Side-chain swaps in a nanobody against a Pseudonocardia mannose-6-phosphate isomerase

The target, a cupin-superfamily mannose-6-phosphate isomerase from Pseudonocardia: MDELVRGHDDGDPERWDDAVGGTLTFRALFGRTLTATSDLTAGVAEFAPGEHLAAHWHHAAEIYLVTAGHGTVRLGDDLLDVRAGSTVFVPGGRVHGVRNTGVTPLSVFYVLAADDVADVAYHFTGDDHGPG

The starting nanobody, numbered sequentially like the target: QVQLVESGGGLVQAGGSLRLSCAASGYTFSISAMGWFRQAPGKEREGVAAMILKSGLRLYADSVKGRFTISRDKGKNTVYLQMDSLKPEDTATYYCAAFQYDSSGRLEMHWGQGTQVTVSS

All structures and binding outcomes here are computed predictions, and none has been measured.

What happens when S32D and Y101Q are made together? Binder S32 in CDR1 grazes target A48 and E51, while Y101 in CDR3 lies against target R15 and E51 and hydrogen-bonds to both.

Prediction: Binding is far weaker than for the starting design, which remains the parent, the design each trial builds on. The variant has no reliable placement. Aspartate may repel target E51 and glutamine gives up the ring's broad surface, but the two effects cannot be separated.

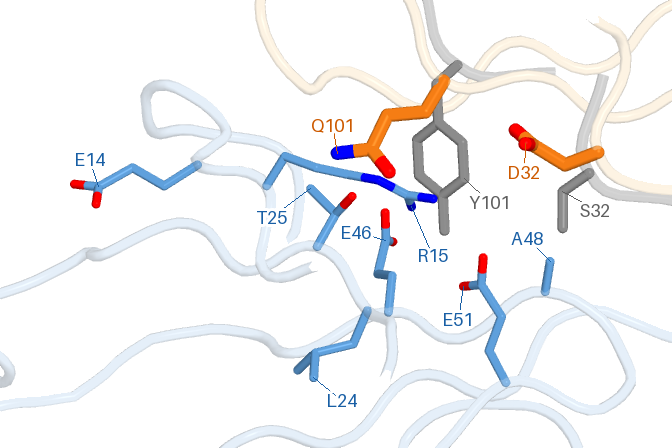
Y101Q and S32D laid onto the parent's pose near target R15, A48 and E51, with old side chains gray, new ones orange and target residues blue. The close-ups each come from a single predicted structure, whose polar contacts are dashed; the text follows the consensus of the predictions, so the two can differ.

What does M109T do in CDR3, where the methionine rests on target P105?

Prediction: The variant scores level with the parent and is not kept. The shorter threonine only brushes P105, and binder F99 loses contact with target T104, so neither contact seems critical.

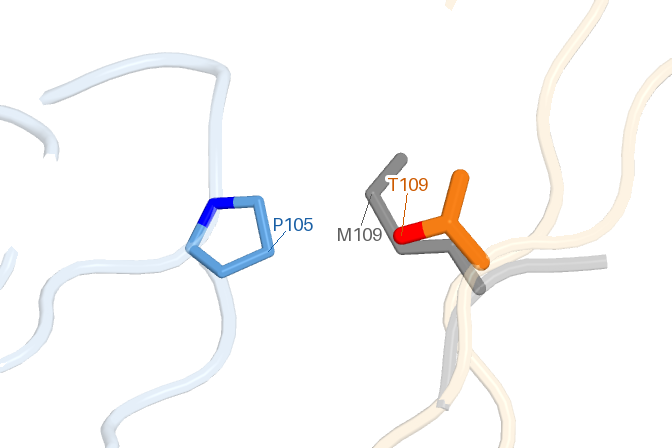
M109T beside target P105.

How do Y101L and G105N fare? The tyrosine bonds to target R15 and E51, and the backbone of binder G105 hydrogen-bonds to target T25.

Prediction: This is a poorer predicted binder, with an uncertain position on the target. Leucine's side chain cannot hydrogen-bond, a plausible cost between charged residues, though asparagine may also contribute.

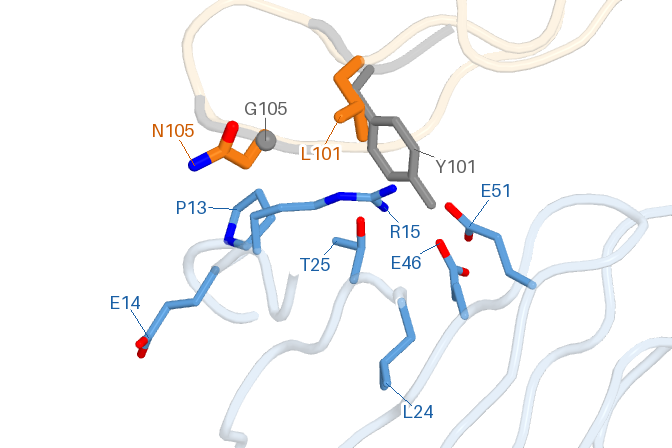
Y101L and G105N near target R15, T25 and E51.

What about two phenylalanines, A33F and M109F? Binder A33 in CDR1 lightly touches target P49, and M109 sits against target P105.

Prediction: The pair is computed to be strongly unfavorable, and no dependable pose emerges. A ring may be too bulky where alanine already reaches the target, although A33F is not tested alone.

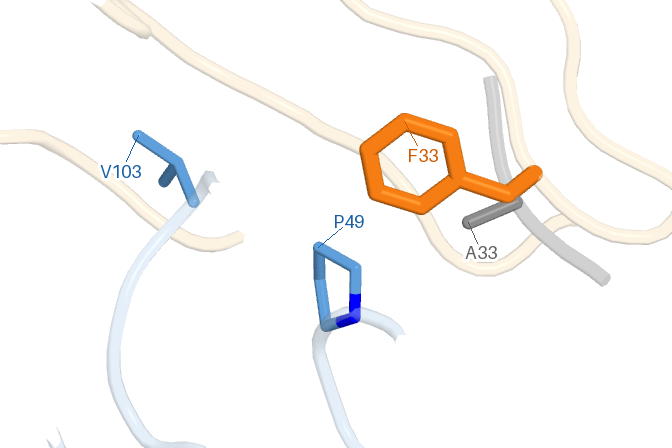
A33F near target P49 and V103.

What follows from Y101H, R106S and L107F in CDR3? Y101 engages target R15 and E51, and binder L107 leans on target A48. Binder R106 lies on target P13 and hydrogen-bonds to the backbone of D9 and G11, close to the like charge of target R27.

Prediction: The variant scores below the parent and cannot be placed with confidence. Serine would remove the charge repulsion, but altering three contacting residues at once may cost more than that saves.

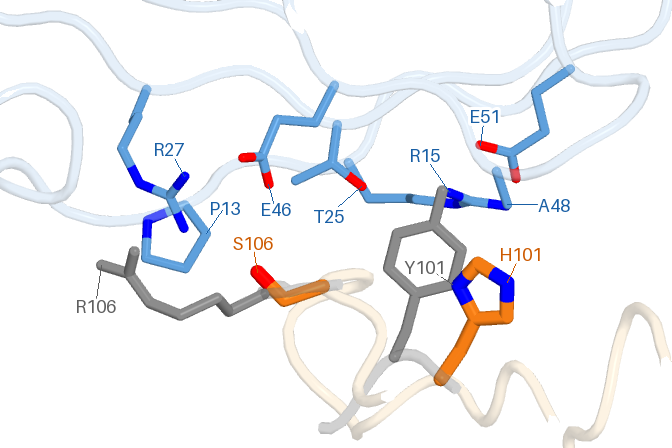
Y101H and R106S near target P13, R15, R27 and E51.

How does the binder respond to A33G, L57M and Y101T? A33 skims target P49, L57 in CDR2 has no lasting contact, and Y101 bonds to target R15 and E51.

Prediction: Predicted binding is much weaker, with no settled pose. Threonine is probably too short to span the tyrosine's partners, and glycine may loosen CDR1.

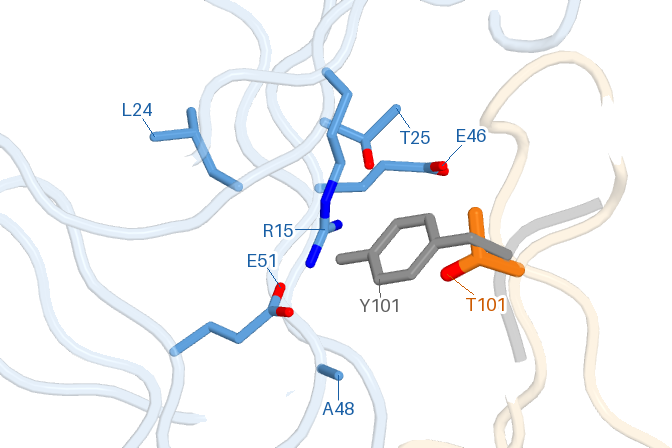
Y101T near target R15, T25 and E51.

What does S104V change, given that this CDR3 serine only just reaches target P13?

Prediction: The score is essentially unchanged, so serine stays. Valine makes fuller nonpolar contact with the proline ring, but that apparently adds little.

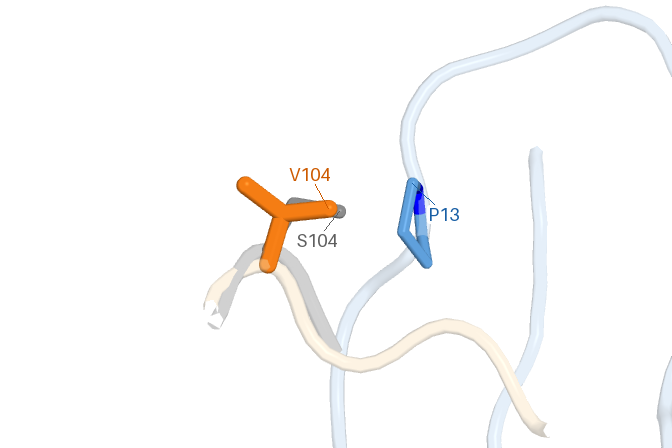
S104V beside target P13.

What is the effect of two new charges, Y101D and S104R? The tyrosine contacts target R15 and E51, and the serine grazes target P13.

Prediction: The design is far inferior by the score and lacks a trustworthy pose. Aspartate could repel target E51, while the arginine adds positive charge near binder R106 and target R15. Either might be responsible.

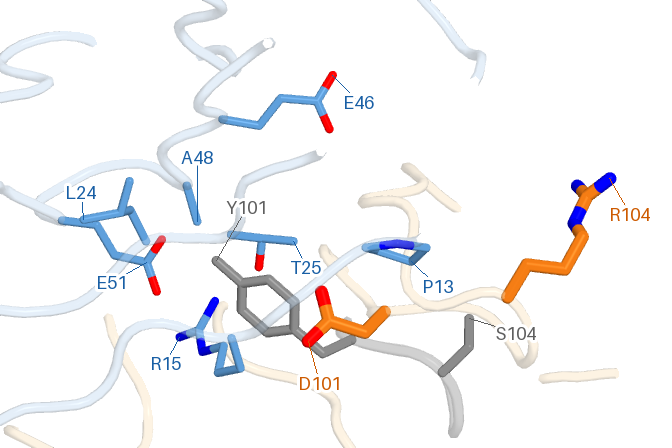
Y101D and S104R near target P13, R15 and E51.

What comes of F99M, Y101R and S104R? Binder F99 in CDR3 covers target P49, T104 and P105, Y101 bonds to target R15 and E51, and S104 brushes target P13.

Prediction: This combination scores far below the parent, and its placement is unresolved. Losing the F99 ring or crowding the loop with arginines could explain it, so the result does not rule out any one swap.

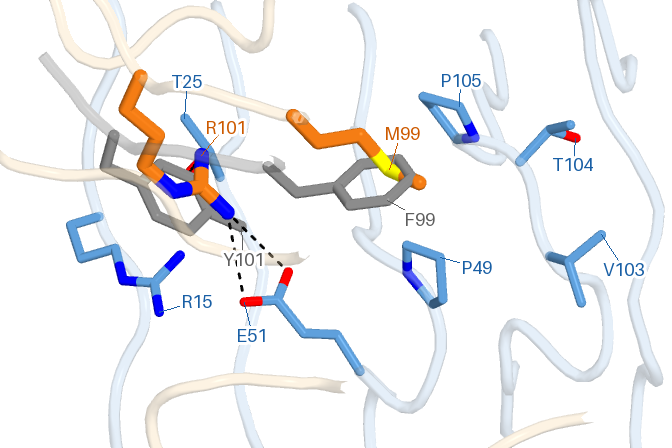
Y101R and F99M near target R15, P49, E51 and P105.

How do G105M and M109I compare with the parent? The glycine's backbone bonds to target T25, and M109 touches target P105.

Prediction: The two designs are about even, and the parent stays. Binder M105 lies against target R15 in place of the T25 bond, and isoleucine maintains the P105 contact. Position 105 appears to have room for a long side chain.

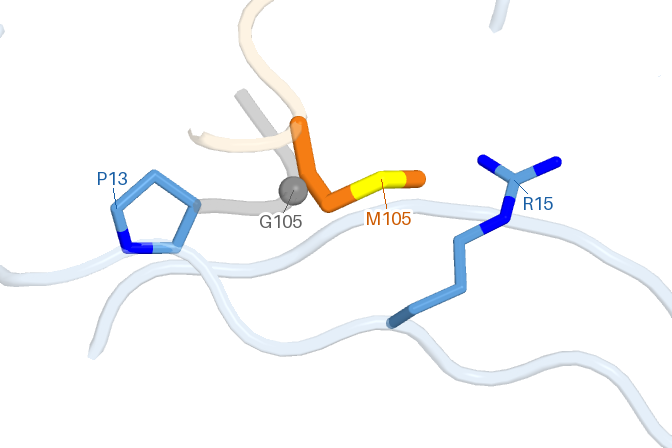
G105M near target P13 and R15.

And M109V alone, where the methionine meets target P105?

Prediction: Predicted binding holds steady, and the swap is not adopted. Valine still reaches the proline, suggesting that a modest nonpolar side chain suffices.

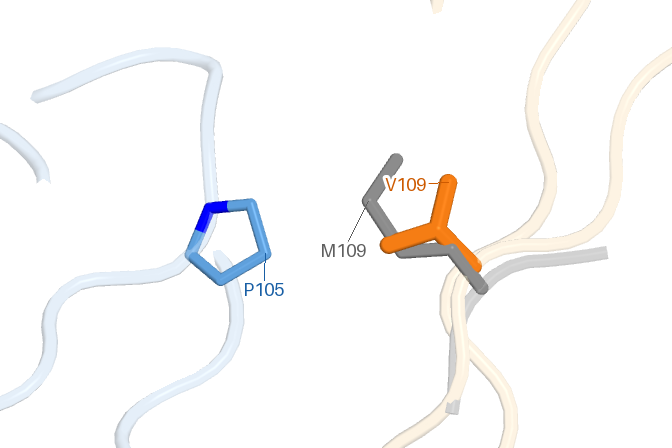
M109V beside target P105.

What do I52M, L59K and Y101N do together? In CDR2, I52 rests on target P49 and G50 and L59 on P49, while Y101 bonds to target R15 and E51.

Prediction: They are computed to be unfavorable, leaving the pose in doubt. Lysine brings a charge to a nonpolar contact and asparagine has less reach than tyrosine, but no single cause is isolated.

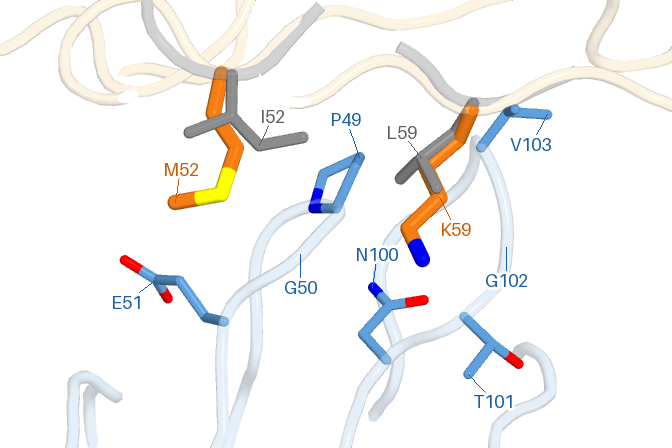
L59K and I52M near target P49, G50 and T101.

Where do A50L and S104T lead? Binder A50 in CDR2 nestles against target P49 and V103, and S104 lightly contacts target P13.

Prediction: The result is a poorer predicted binder without a well-defined pose. Since the similarly shaped valine is tolerated at 104, the likelier cause is leucine overfilling the space at 50.

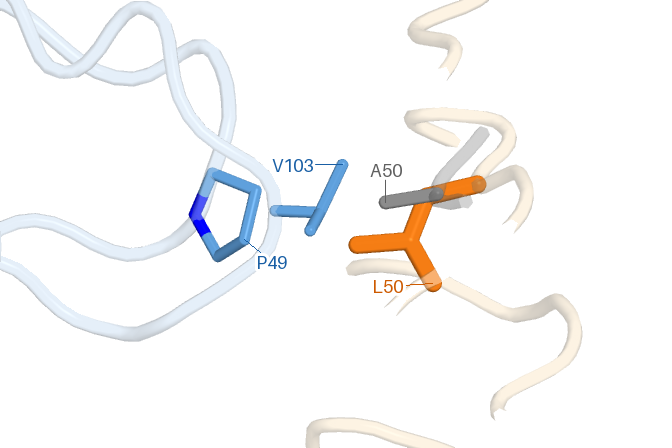
A50L near target P49 and V103.

What happens with G105S and R106G? Binder G105 bonds through its backbone to target T25. R106 bonds to the backbone of target D9 and G11 and lies on P13, near the positive R27.

Prediction: Predicted binding is stronger, and this becomes the parent. The S105 backbone now bonds to target R27, while G106 only skims P13, T25 and R27. Binder F99 trades target T104 for A48, L107 gains target E46, and Y101 loses its hydrogen bonds. Relief of charge repulsion and a more flexible loop may together permit this rearrangement.

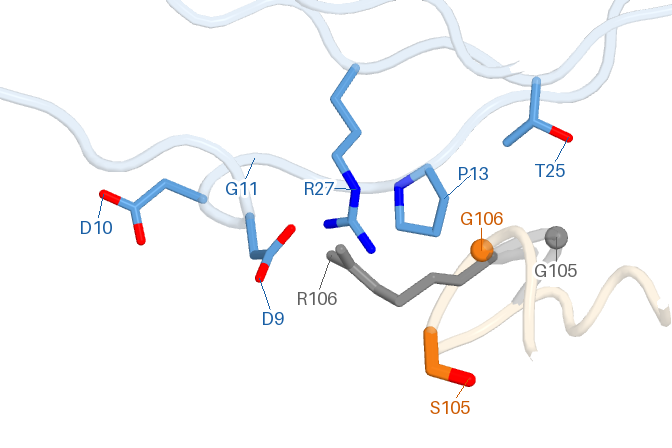
R106G and G105S near target D9, G11, P13, T25 and R27.

What do I52L, Y101R and S105R bring to this parent? I52 contacts target P49 and G50, Y101 now rests on target R15 and T25, and the S105 backbone bonds to target R27.

Prediction: The variant is superior by the score, and all three swaps carry forward. Binder R101 forms a salt bridge with target E51, hydrogen-bonds to T25 and the E46 backbone, and lies along R15 and L24. R105 keeps the R27 bond, L52 retains only G50, and binder S32 gains a bond to target E51. The long, charged R101 plausibly drives the gain, though it is not isolated. Its earlier poor showing came alongside F99M and S104R, with R106 still present.

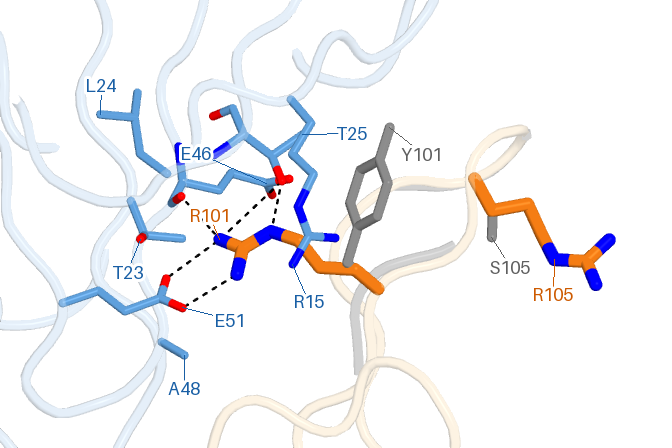
Y101R and S105R near target R15, L24, T25, E46 and E51.

How do L52I, L59Y and S104G fare? L52 touches target G50, L59 sits on target P49 and T101, and S104 grazes target P13.

Prediction: Predicted binding is far weaker, and no convincing pose is found. Isoleucine at 52 is accommodated in earlier parents, so suspicion falls on the bulky tyrosine or on glycine loosening CDR3.

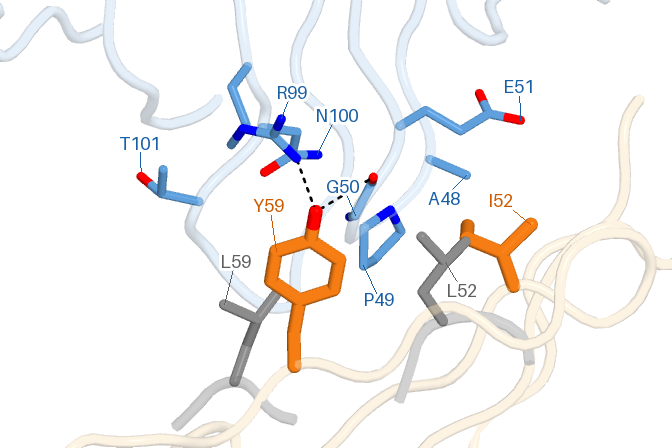
L59Y and L52I near target P49, G50 and T101.

What does L52N do alone, where the leucine lies on target G50?

Prediction: It makes a better predicted binder and becomes the parent. Asparagine keeps the G50 contact and hydrogen-bonds to the backbone of target P49, while binder A33 closes onto that proline. The exposed backbone of this turn seems to suit a small amide better than a purely nonpolar side chain.

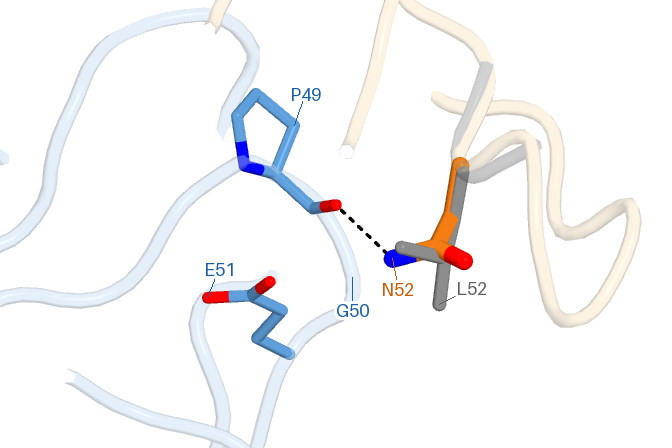
L52N beside target P49, G50 and E51.

What if R101Y and G106R restore two starting residues? R101 pairs with target E51 and contacts R15, L24, T25 and E46, while G106 skims target P13, T25 and R27.

Prediction: The variant scores about the same, so the parent is retained. Y101 again bonds to target R15 and E51, and R106 to the D9 and G11 backbone, still near R27. Binder R105 loses its R27 bond, and L107 loses target E46 and F47. The two loop arrangements seem to offer comparable sets of contacts.

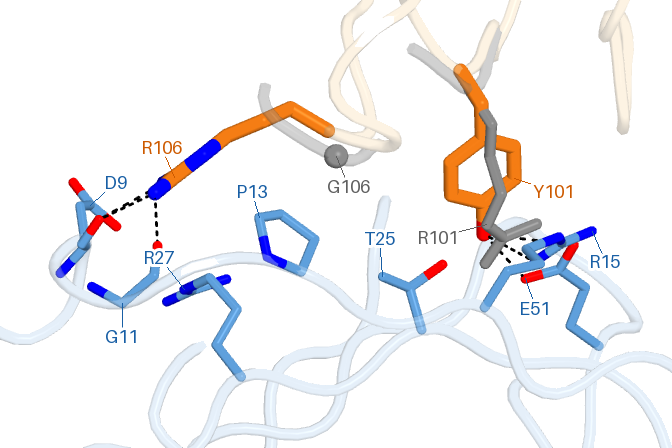
R101Y and G106R near target D9, G11, R15, R27 and E51.

The best design overall carries I52N, Y101R, G105R and R106G, and scores far above the start with a confidently modelled interface: QVQLVESGGGLVQAGGSLRLSCAASGYTFSISAMGWFRQAPGKEREGVAAMNLKSGLRLYADSVKGRFTISRDKGKNTVYLQMDSLKPEDTATYYCAAFQRDSSRGLEMHWGQGTQVTVSS

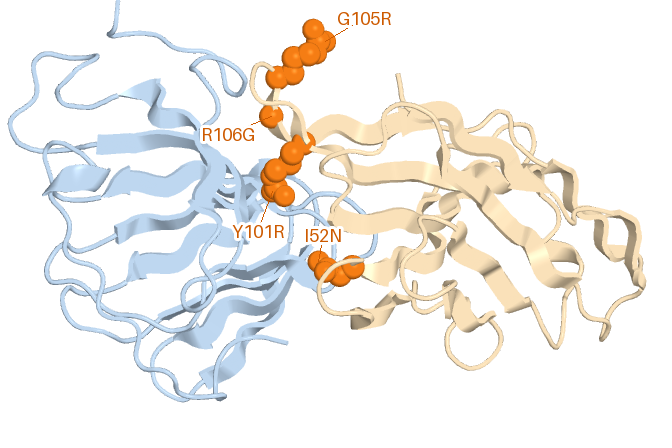
The final complex, with the target pale blue, the binder pale orange and side chains that differ from the start as orange spheres.

The predictions favor a close fit around the target loops bearing P49 and V103 to P105. Binder A33 and A50 keep it compact, while F37, L59, F99 and L107 supply nonpolar surface. Asparagine at 52, bonding to the target's P49 backbone, is the one improvement traced to a single swap.

Binder position 101 does best with a large side chain that can bond to target E51: arginine with G106, or tyrosine with R106. Binder S32 also bonds to E51, and K54 pairs with target D17. Position 105 bonds to target R27 through its backbone and accepts varied side chains. Position 104 tolerates serine or valine, and 109 accepts methionine, isoleucine, valine or threonine.

The predictions discourage bulk at 33, 50 and 59, acidic residues near target E51, smaller side chains at 101, arginine at 104 and loss of the F99 ring. Each of these cautions rests on swaps made in combination and remains an inference.